Student: A tryptophan stands out in the site on this target, a YcfA family protein from Cyanophyceae. The target sequence is: MSKLKKLIKQFLNRPPEVKFEDLRLLLEAFGFEEKRSKGSHHSFRDSQGRTVTVPKKGGQKVKGVYVQQIIDLLNLEEWSDEDTESEEETD

The binder is a nanobody, numbered sequentially along its chain, and it starts as: EVQLQASGGGLVQAGGSLRLSCAASRSTYIILETGWYRQAPGKQRELVASIILSGRTNYPDSVKGRFAISRDNAENTVYLQMNSLKPEDTAVYYCNTLTSNGRDFWGQGTQVTVSS

The predicted pose of the binder on its target:
Amino acid sequence: MSKLKKLIKQFLNRPPEVKFEDLRLLLEAFGFEEKRSKGSHHSFRDSQGRTVTVPKKGGQKVKGVYVQQIIDLLNLEEWSDEDTESEEETD
Amino acid sequence: EVQLQASGGGLVQAGGSLRLSCAASRSTYIILETGWYRQAPGKQRELVASIILSGRTNYPDSVKGRFAISRDNAENTVYLQMNSLKPEDTAVYYCNTLTSNGRDFWGQGTQVTVSS
Repeated sequence: MSKLKKLIKQFLNRPPEVKFEDLRLLLEAFGFEEKRSKGSHHSFRDSQGRTVTVPKKGGQKVKGVYVQQIIDLLNLEEWSDEDTESEEETD
Repeated sequence: EVQLQASGGGLVQAGGSLRLSCAASRSTYIILETGWYRQAPGKQRELVASIILSGRTNYPDSVKGRFAISRDNAENTVYLQMNSLKPEDTAVYYCNTLTSNGRDFWGQGTQVTVSS
């Protein structure tokens, strides 16, 4: 299982905080680019014009309210509803 | 559904190079990550390279500096350049994609054999 897939599953467990670098990796995998930050706030924008801004605290963590915001933005709950038998159909 | 065609394997002497290709069919979903994995007999499948949509790459220490993953968006193809090959790199190599709807797709394996 890839690091990205493991990370998505970790987000879906809705932890009370996550590392900023893990959040950045997830956003970048979905096509967001980090734009210039303002203080502790880091903004990301994708090619469709969607934006998200998250505060990075001195401990390099992001609070869980932003984890839920990312779950909603990226529609990650479609992943958690997979009992996956039909989607993993292979030969 | 994404169909993956892996190619480029073969027999090569230690110190040589091979370039693997993973061509993907078109999909209605965006490919978030493509990875190359390998599995030797009796061992667990392990990641050897990955690339995500933004272009960020990742490698385990065992291949870092010797393997390079790259992507050609026009051809829907991801490559694995393998240099300075060692007998311990001998394995079946698989490519995998993760799409934006959470599905993994695997290609058929391609055998890489490195002789001393």

How do they meet?

Tutor: Every structure and binding effect here comes from computation rather than measurement. That tryptophan, target W79, joins L4 and F30 in a hydrophobic patch under binder L32 of CDR1. CDR2 covers target E28 to G31, while binder D104 in CDR3 forms a salt bridge with target K5.

Student: Does R103P in CDR3 damage binding?

Tutor: It does; predicted binding suffers. Binder R103 has no steady partner, yet the variant cannot be placed reliably. Proline may restrict the loop's backbone.

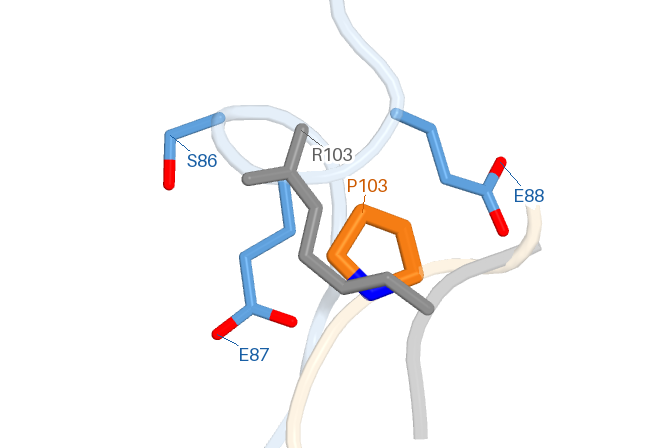
R103P overlaid on the earlier pose, with the old side chain gray, the new one orange, and target S86, E87 and E88 blue. Each close-up shows one of several predicted models, with close polar atoms joined by dashes; only those that persist from model to model count as bonds in the text.

Student: Suppose T99Y were introduced into that loop. What would happen?

Tutor: Probably little, so threonine stays. Either residue only grazes target W79. Binder S54 gains a hydrogen bond to the target's E28 backbone, without evident benefit.

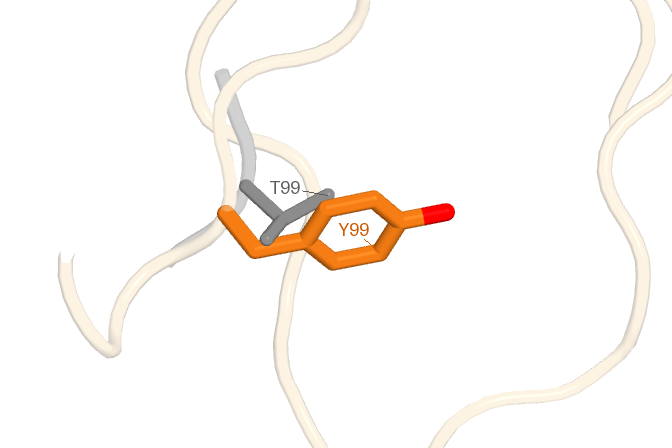
T99Y, with no target residue near enough to draw.

Student: Were the binder to carry E33I in CDR1, how would it fare?

Tutor: Likely worse than the running best. Glutamate hydrogen-bonds to target S2 and rests against L4. Isoleucine cannot make that bond, which may explain its uncertain placement.

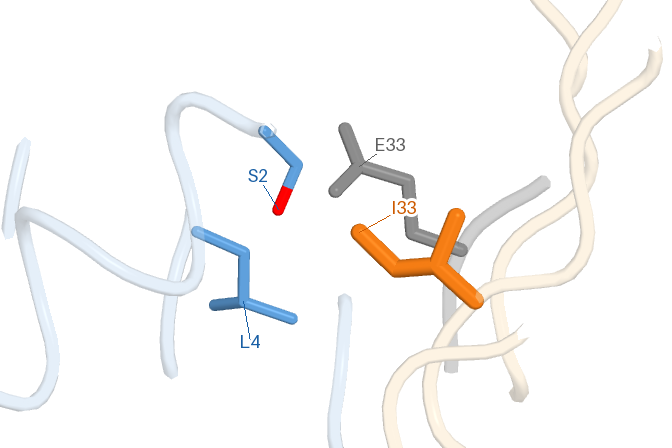
E33I beside target S2 and L4.

Student: Does L32V harm binding?

Tutor: It doesn't; predicted binding improves, making this the running best. Valine keeps target L4, F30 and W79 and adds A29. Binder S100 gains target F30, while binder L98 loosens from L4. A shorter side chain may seat the loop better.

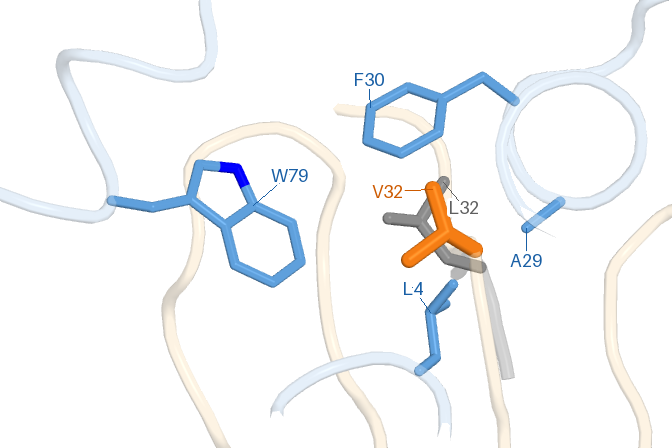
L32V among target L4, A29, F30 and W79.

Student: Suppose L53Y were made in CDR2.

Tutor: Binding would likely improve, and the change is kept. Both residues lie against target A29 and G31, but binder I52 now reaches target L25 too. A flat ring may suit the surface that glycine leaves exposed.

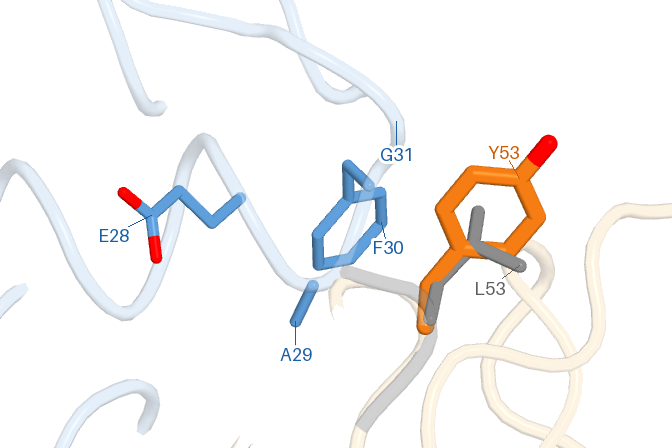
L53Y near target E28, A29, F30 and G31.

Student: How would a binder carrying G102L in CDR3 fare?

Tutor: Likely far better, and it becomes the running best. Glycine only brushes target W79, whereas leucine nestles against F30, L76, E78 and W79, presumably burying hydrophobic surface. The binder shifts: its framework L47 meets target S2, its N96 hydrogen-bonds to K5, and its D104 to W79. Meanwhile binder V32 leaves target L4, and binder R56 loses both its salt bridge to E28 and its proximity to the like-charged R24.

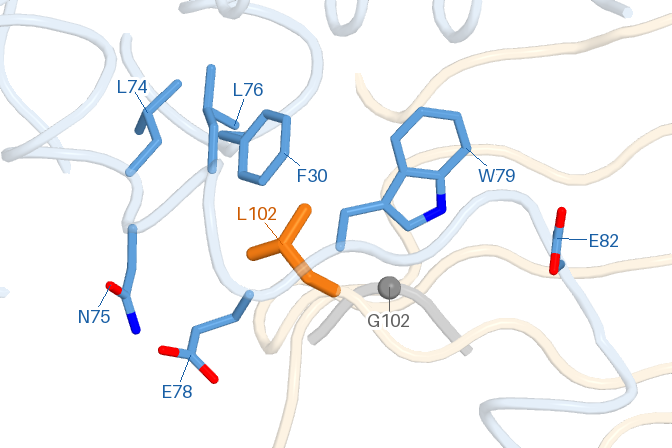
G102L with target residues including F30, L76, E78 and W79.

Student: Does I52A in CDR2 damage binding?

Tutor: It does; predicted binding suffers badly. Isoleucine spans target L4, L25 and A29. Alanine is probably too small to fill that nonpolar space, and no dependable arrangement emerges.

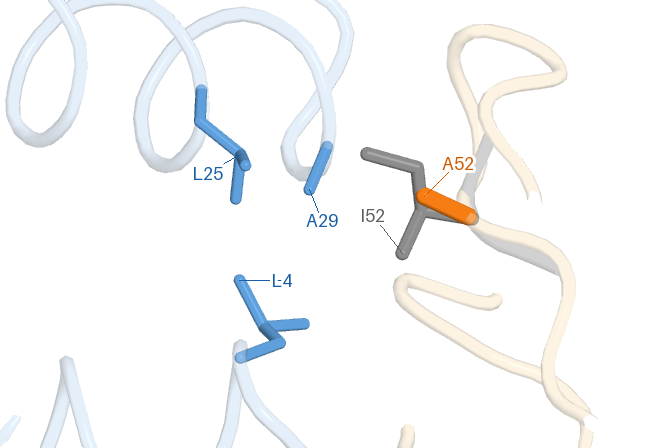
I52A overlaid on the earlier pose, near target L4, L25 and A29.

Student: Suppose V32L restored the original leucine.

Tutor: Binding would probably weaken sharply. Leucine holds target F30 but loses A29, and binder D104 loses its hydrogen bond to W79. Binder R56 returns to target E28 and R24, and binder L98 to W79, without compensating. Valine again seems the better fit.

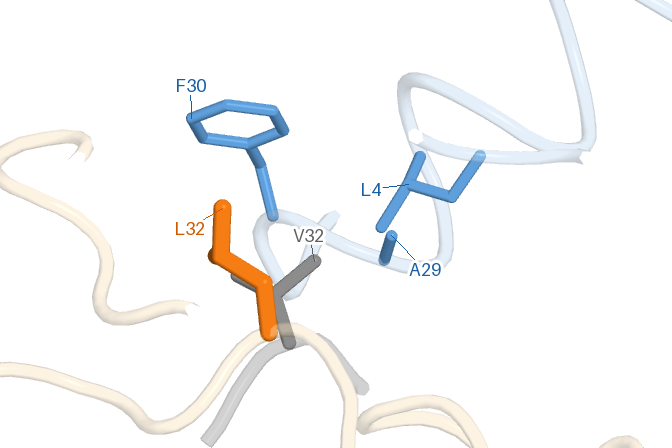
V32L beside target L4, A29 and F30.

Student: Were the binder to carry E33Y, how would it compare?

Tutor: Likely far worse than the running best. Tyrosine lies against target S2, L4 and K5 but lacks glutamate's hydrogen bond to S2. Broader contact apparently cannot replace the carboxylate.

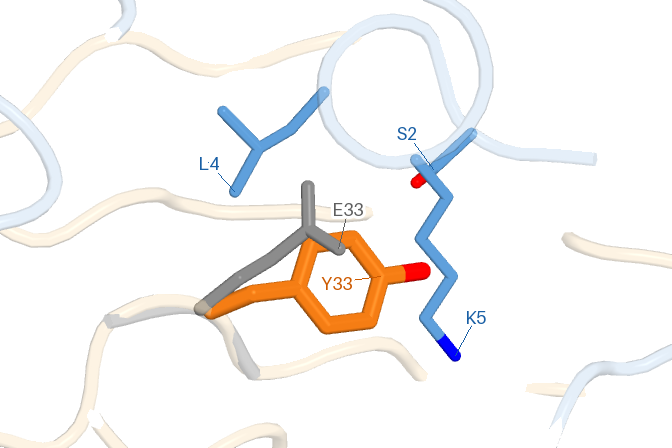
E33Y beside target S2, L4 and K5.

Student: Does L98D in CDR3 hurt binding?

Tutor: It does, severely, in the prediction. Leucine lightly touches target L4, K5, I8 and W79, while the aspartate variant has no settled position. A charge is probably costly to bury in these largely nonpolar surroundings.

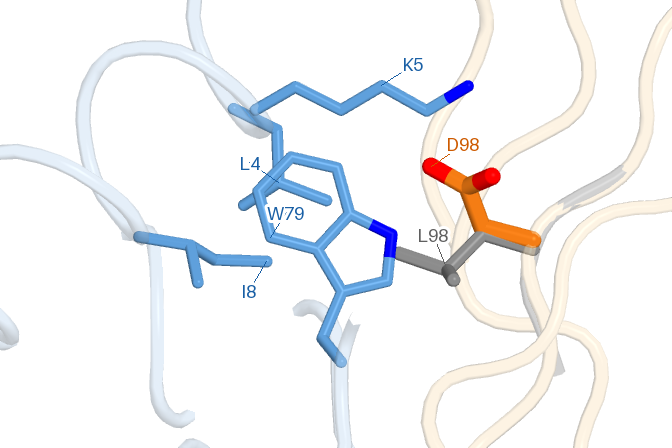
L98D overlaid on the earlier pose, near target L4, K5, I8 and W79.

Student: Suppose R103K were introduced.

Tutor: Binding would probably hardly move, so arginine stays. It only skims target D91, and lysine keeps the charge with no lasting contact. This side chain seems to contribute little.

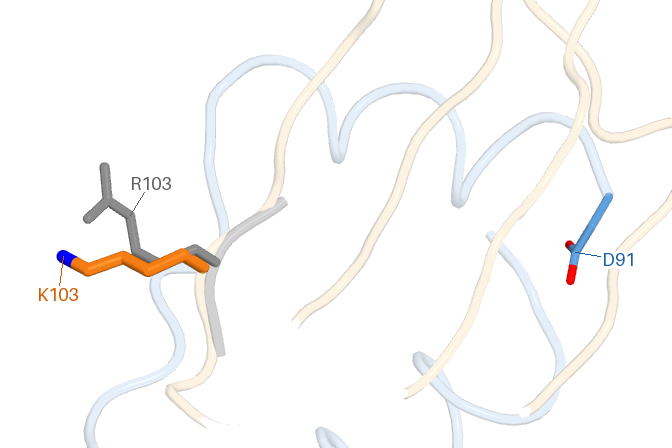
R103K near target D91.

Student: How would the binder fare with E33S?

Tutor: Likely far worse, with no trustworthy placement. Serine is polar, but uncharged and perhaps too short to reproduce glutamate's bond to target S2 and contact with L4.

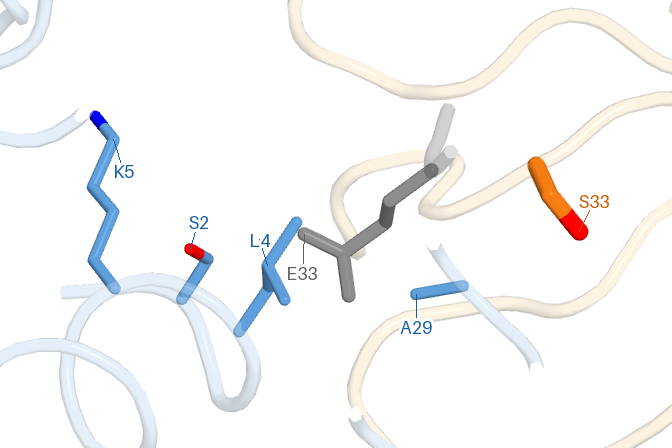
E33S near target S2, L4, K5 and A29.

Student: Does V32R damage binding?

Tutor: It does; predicted binding falls steeply, and the docking becomes uncertain. Valine sits against target A29 and F30, a nonpolar spot that probably cannot accommodate a long, charged side chain.

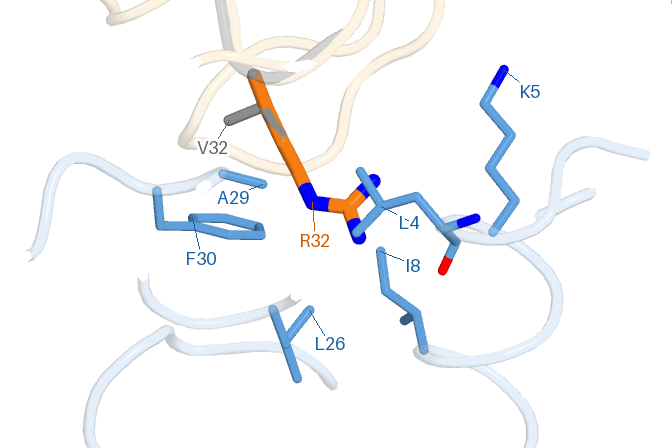
V32R overlaid on the earlier pose, with target residues including L4, A29 and F30.

Student: Suppose I52M were made. What then?

Tutor: Binding would probably weaken greatly, and no clear binding mode appears. Methionine is hydrophobic too, so the surface of target L4, L25 and A29 may need isoleucine's stiffer, branched shape.

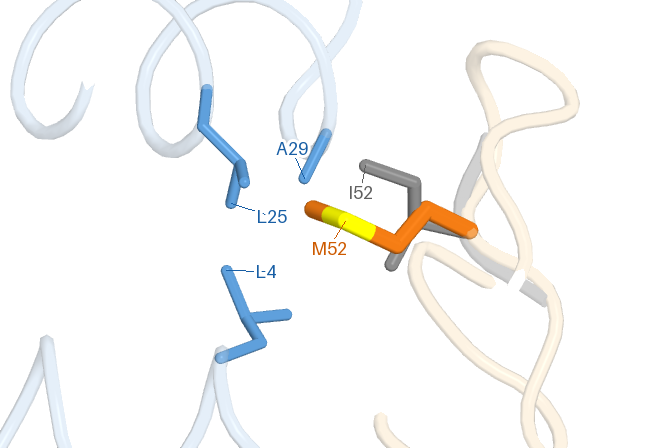
I52M overlaid on the earlier pose, near target L4, L25 and A29.

Student: Were the binder to carry N96W at the base of CDR3, how would it do?

Tutor: Likely far worse. Asparagine hydrogen-bonds to target K5, whereas tryptophan leans on S2. The binder shifts, parting its L47 from target S2 and its L102 from E78, and breaking its D104 bond to W79, though its R56 regains the E28 salt bridge. The bulky ring may push the interface out of register.

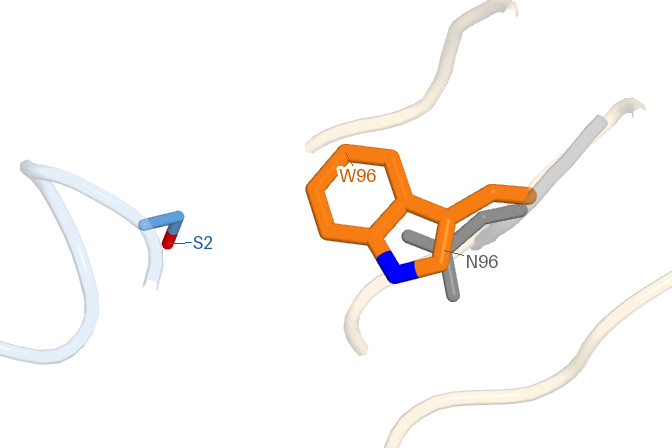
N96W near target S2, with the old binder overlaid on the new pose.

Student: Does Y53V harm binding?

Tutor: It does, by a large predicted margin. Valine still meets target A29 and G31, and binder R56 pairs with E28, but binder I52 loses L25. That contact arrives and leaves with tyrosine, suggesting the ring helps position CDR2.

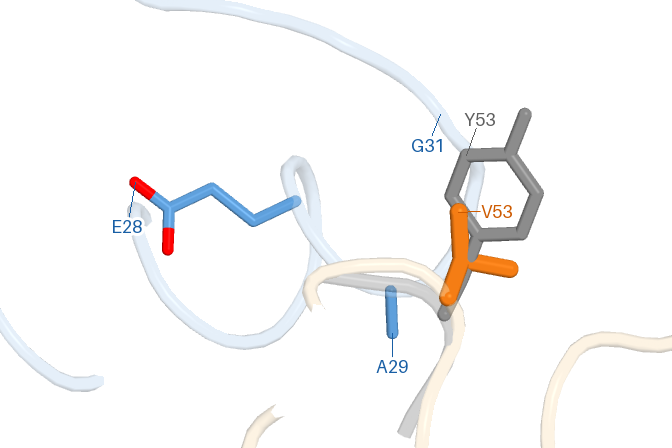
Y53V beside target E28, A29 and G31.

Student: Suppose L102Y were introduced.

Tutor: Binding would probably be much weaker. Tyrosine keeps target F30, E78 and W79, adds N75 and hydrogen-bonds to the L74 backbone. However, it loses L76, and binder D104 loses its bond to W79. Leucine's fit seems worth more than the new hydrogen bond.

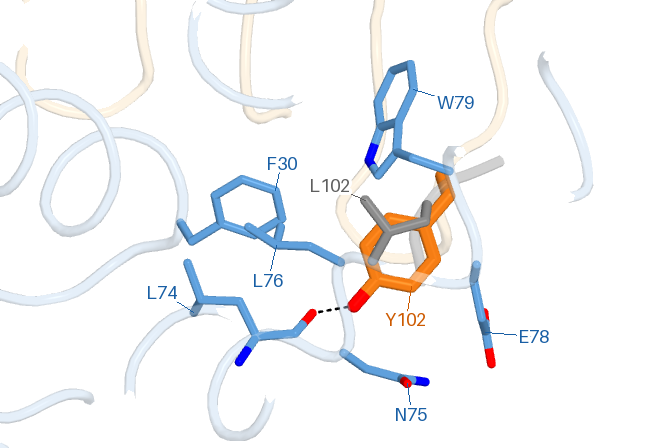
L102Y among target F30, L74, N75, L76, E78 and W79.

Student: How would a binder with L98M fare?

Tutor: Likely on par with the running best, which keeps leucine. Methionine trades light touches on target L4, K5, I8 and W79 for firmer contact with K5 and I8. Either nonpolar chain appears adequate.

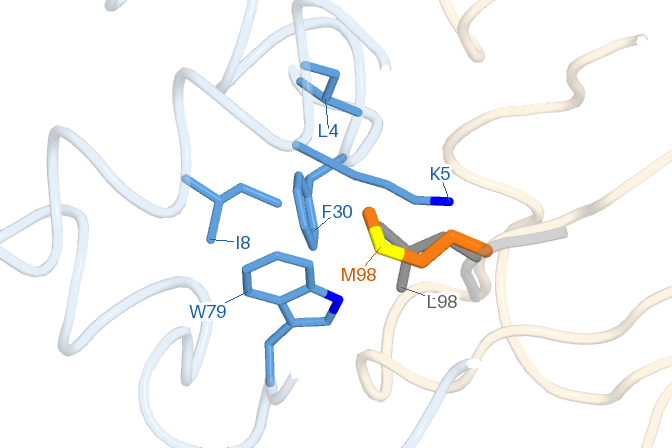
L98M among target L4, K5, I8, F30 and W79.

Student: Does V32W damage binding?

Tutor: It does; predicted binding suffers heavily, and the variant finds no convincing fit. Tryptophan is probably too large for valine's place against target A29 and F30.

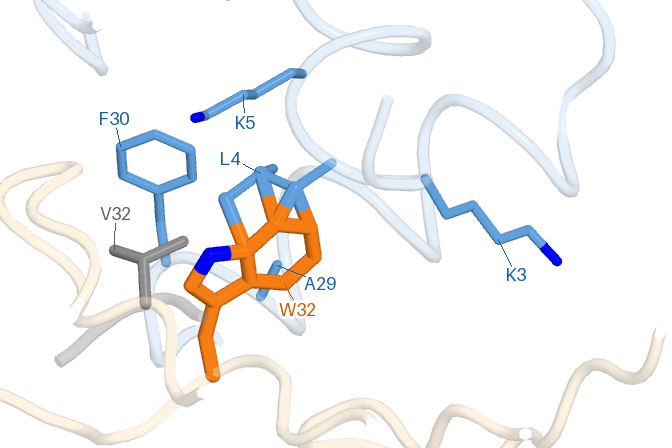
V32W near target K3, L4, K5, A29 and F30.

Student: Which design is best overall?

Tutor: The one carrying L32V, L53Y and G102L, predicted to bind far better than the start: EVQLQASGGGLVQAGGSLRLSCAASRSTYIIVETGWYRQAPGKQRELVASIIYSGRTNYPDSVKGRFAISRDNAENTVYLQMNSLKPEDTAVYYCNTLTSNLRDFWGQGTQVTVSS

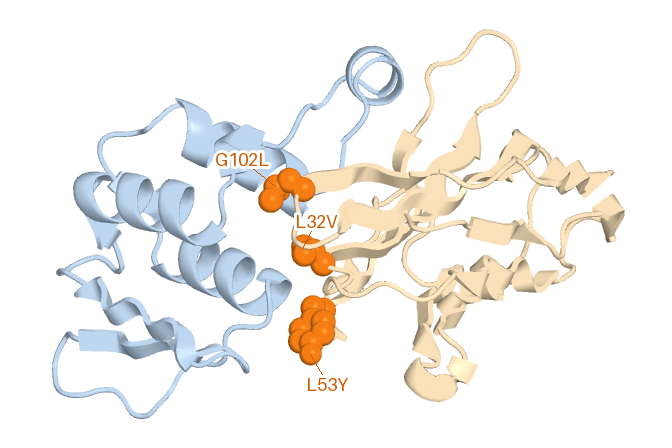
The final complex, with the target pale blue, the binder pale orange and the side chains that differ from the start as orange spheres.

Student: What does this target want from a binder?

Tutor: The predictions favor hydrophobic side chains closely matched in size and shape. Binder position 102 suits leucine, against target F30, L76, E78 and W79, and position 32 suits compact valine, against A29 and F30. In CDR2, they favor isoleucine at 52, over target L4, L25 and A29, and tyrosine at 53, over A29 and G31.

Around that core they favor polar partners: binder E33 for target S2, binder N96 for K5, and binder D104 for K5 and W79. Binder position 98 accepts leucine or methionine, 99 tolerates tyrosine and 103 tolerates lysine.

They disfavor enlarging binder residue 32, putting a bulky ring at 96 or 102, shrinking 52 or 53, and replacing E33, along with methionine at 52, aspartate at 98 and proline at 103. Added contacts alone are a poor guide, since several variants gain a hydrogen bond or salt bridge and are still predicted to bind much more weakly.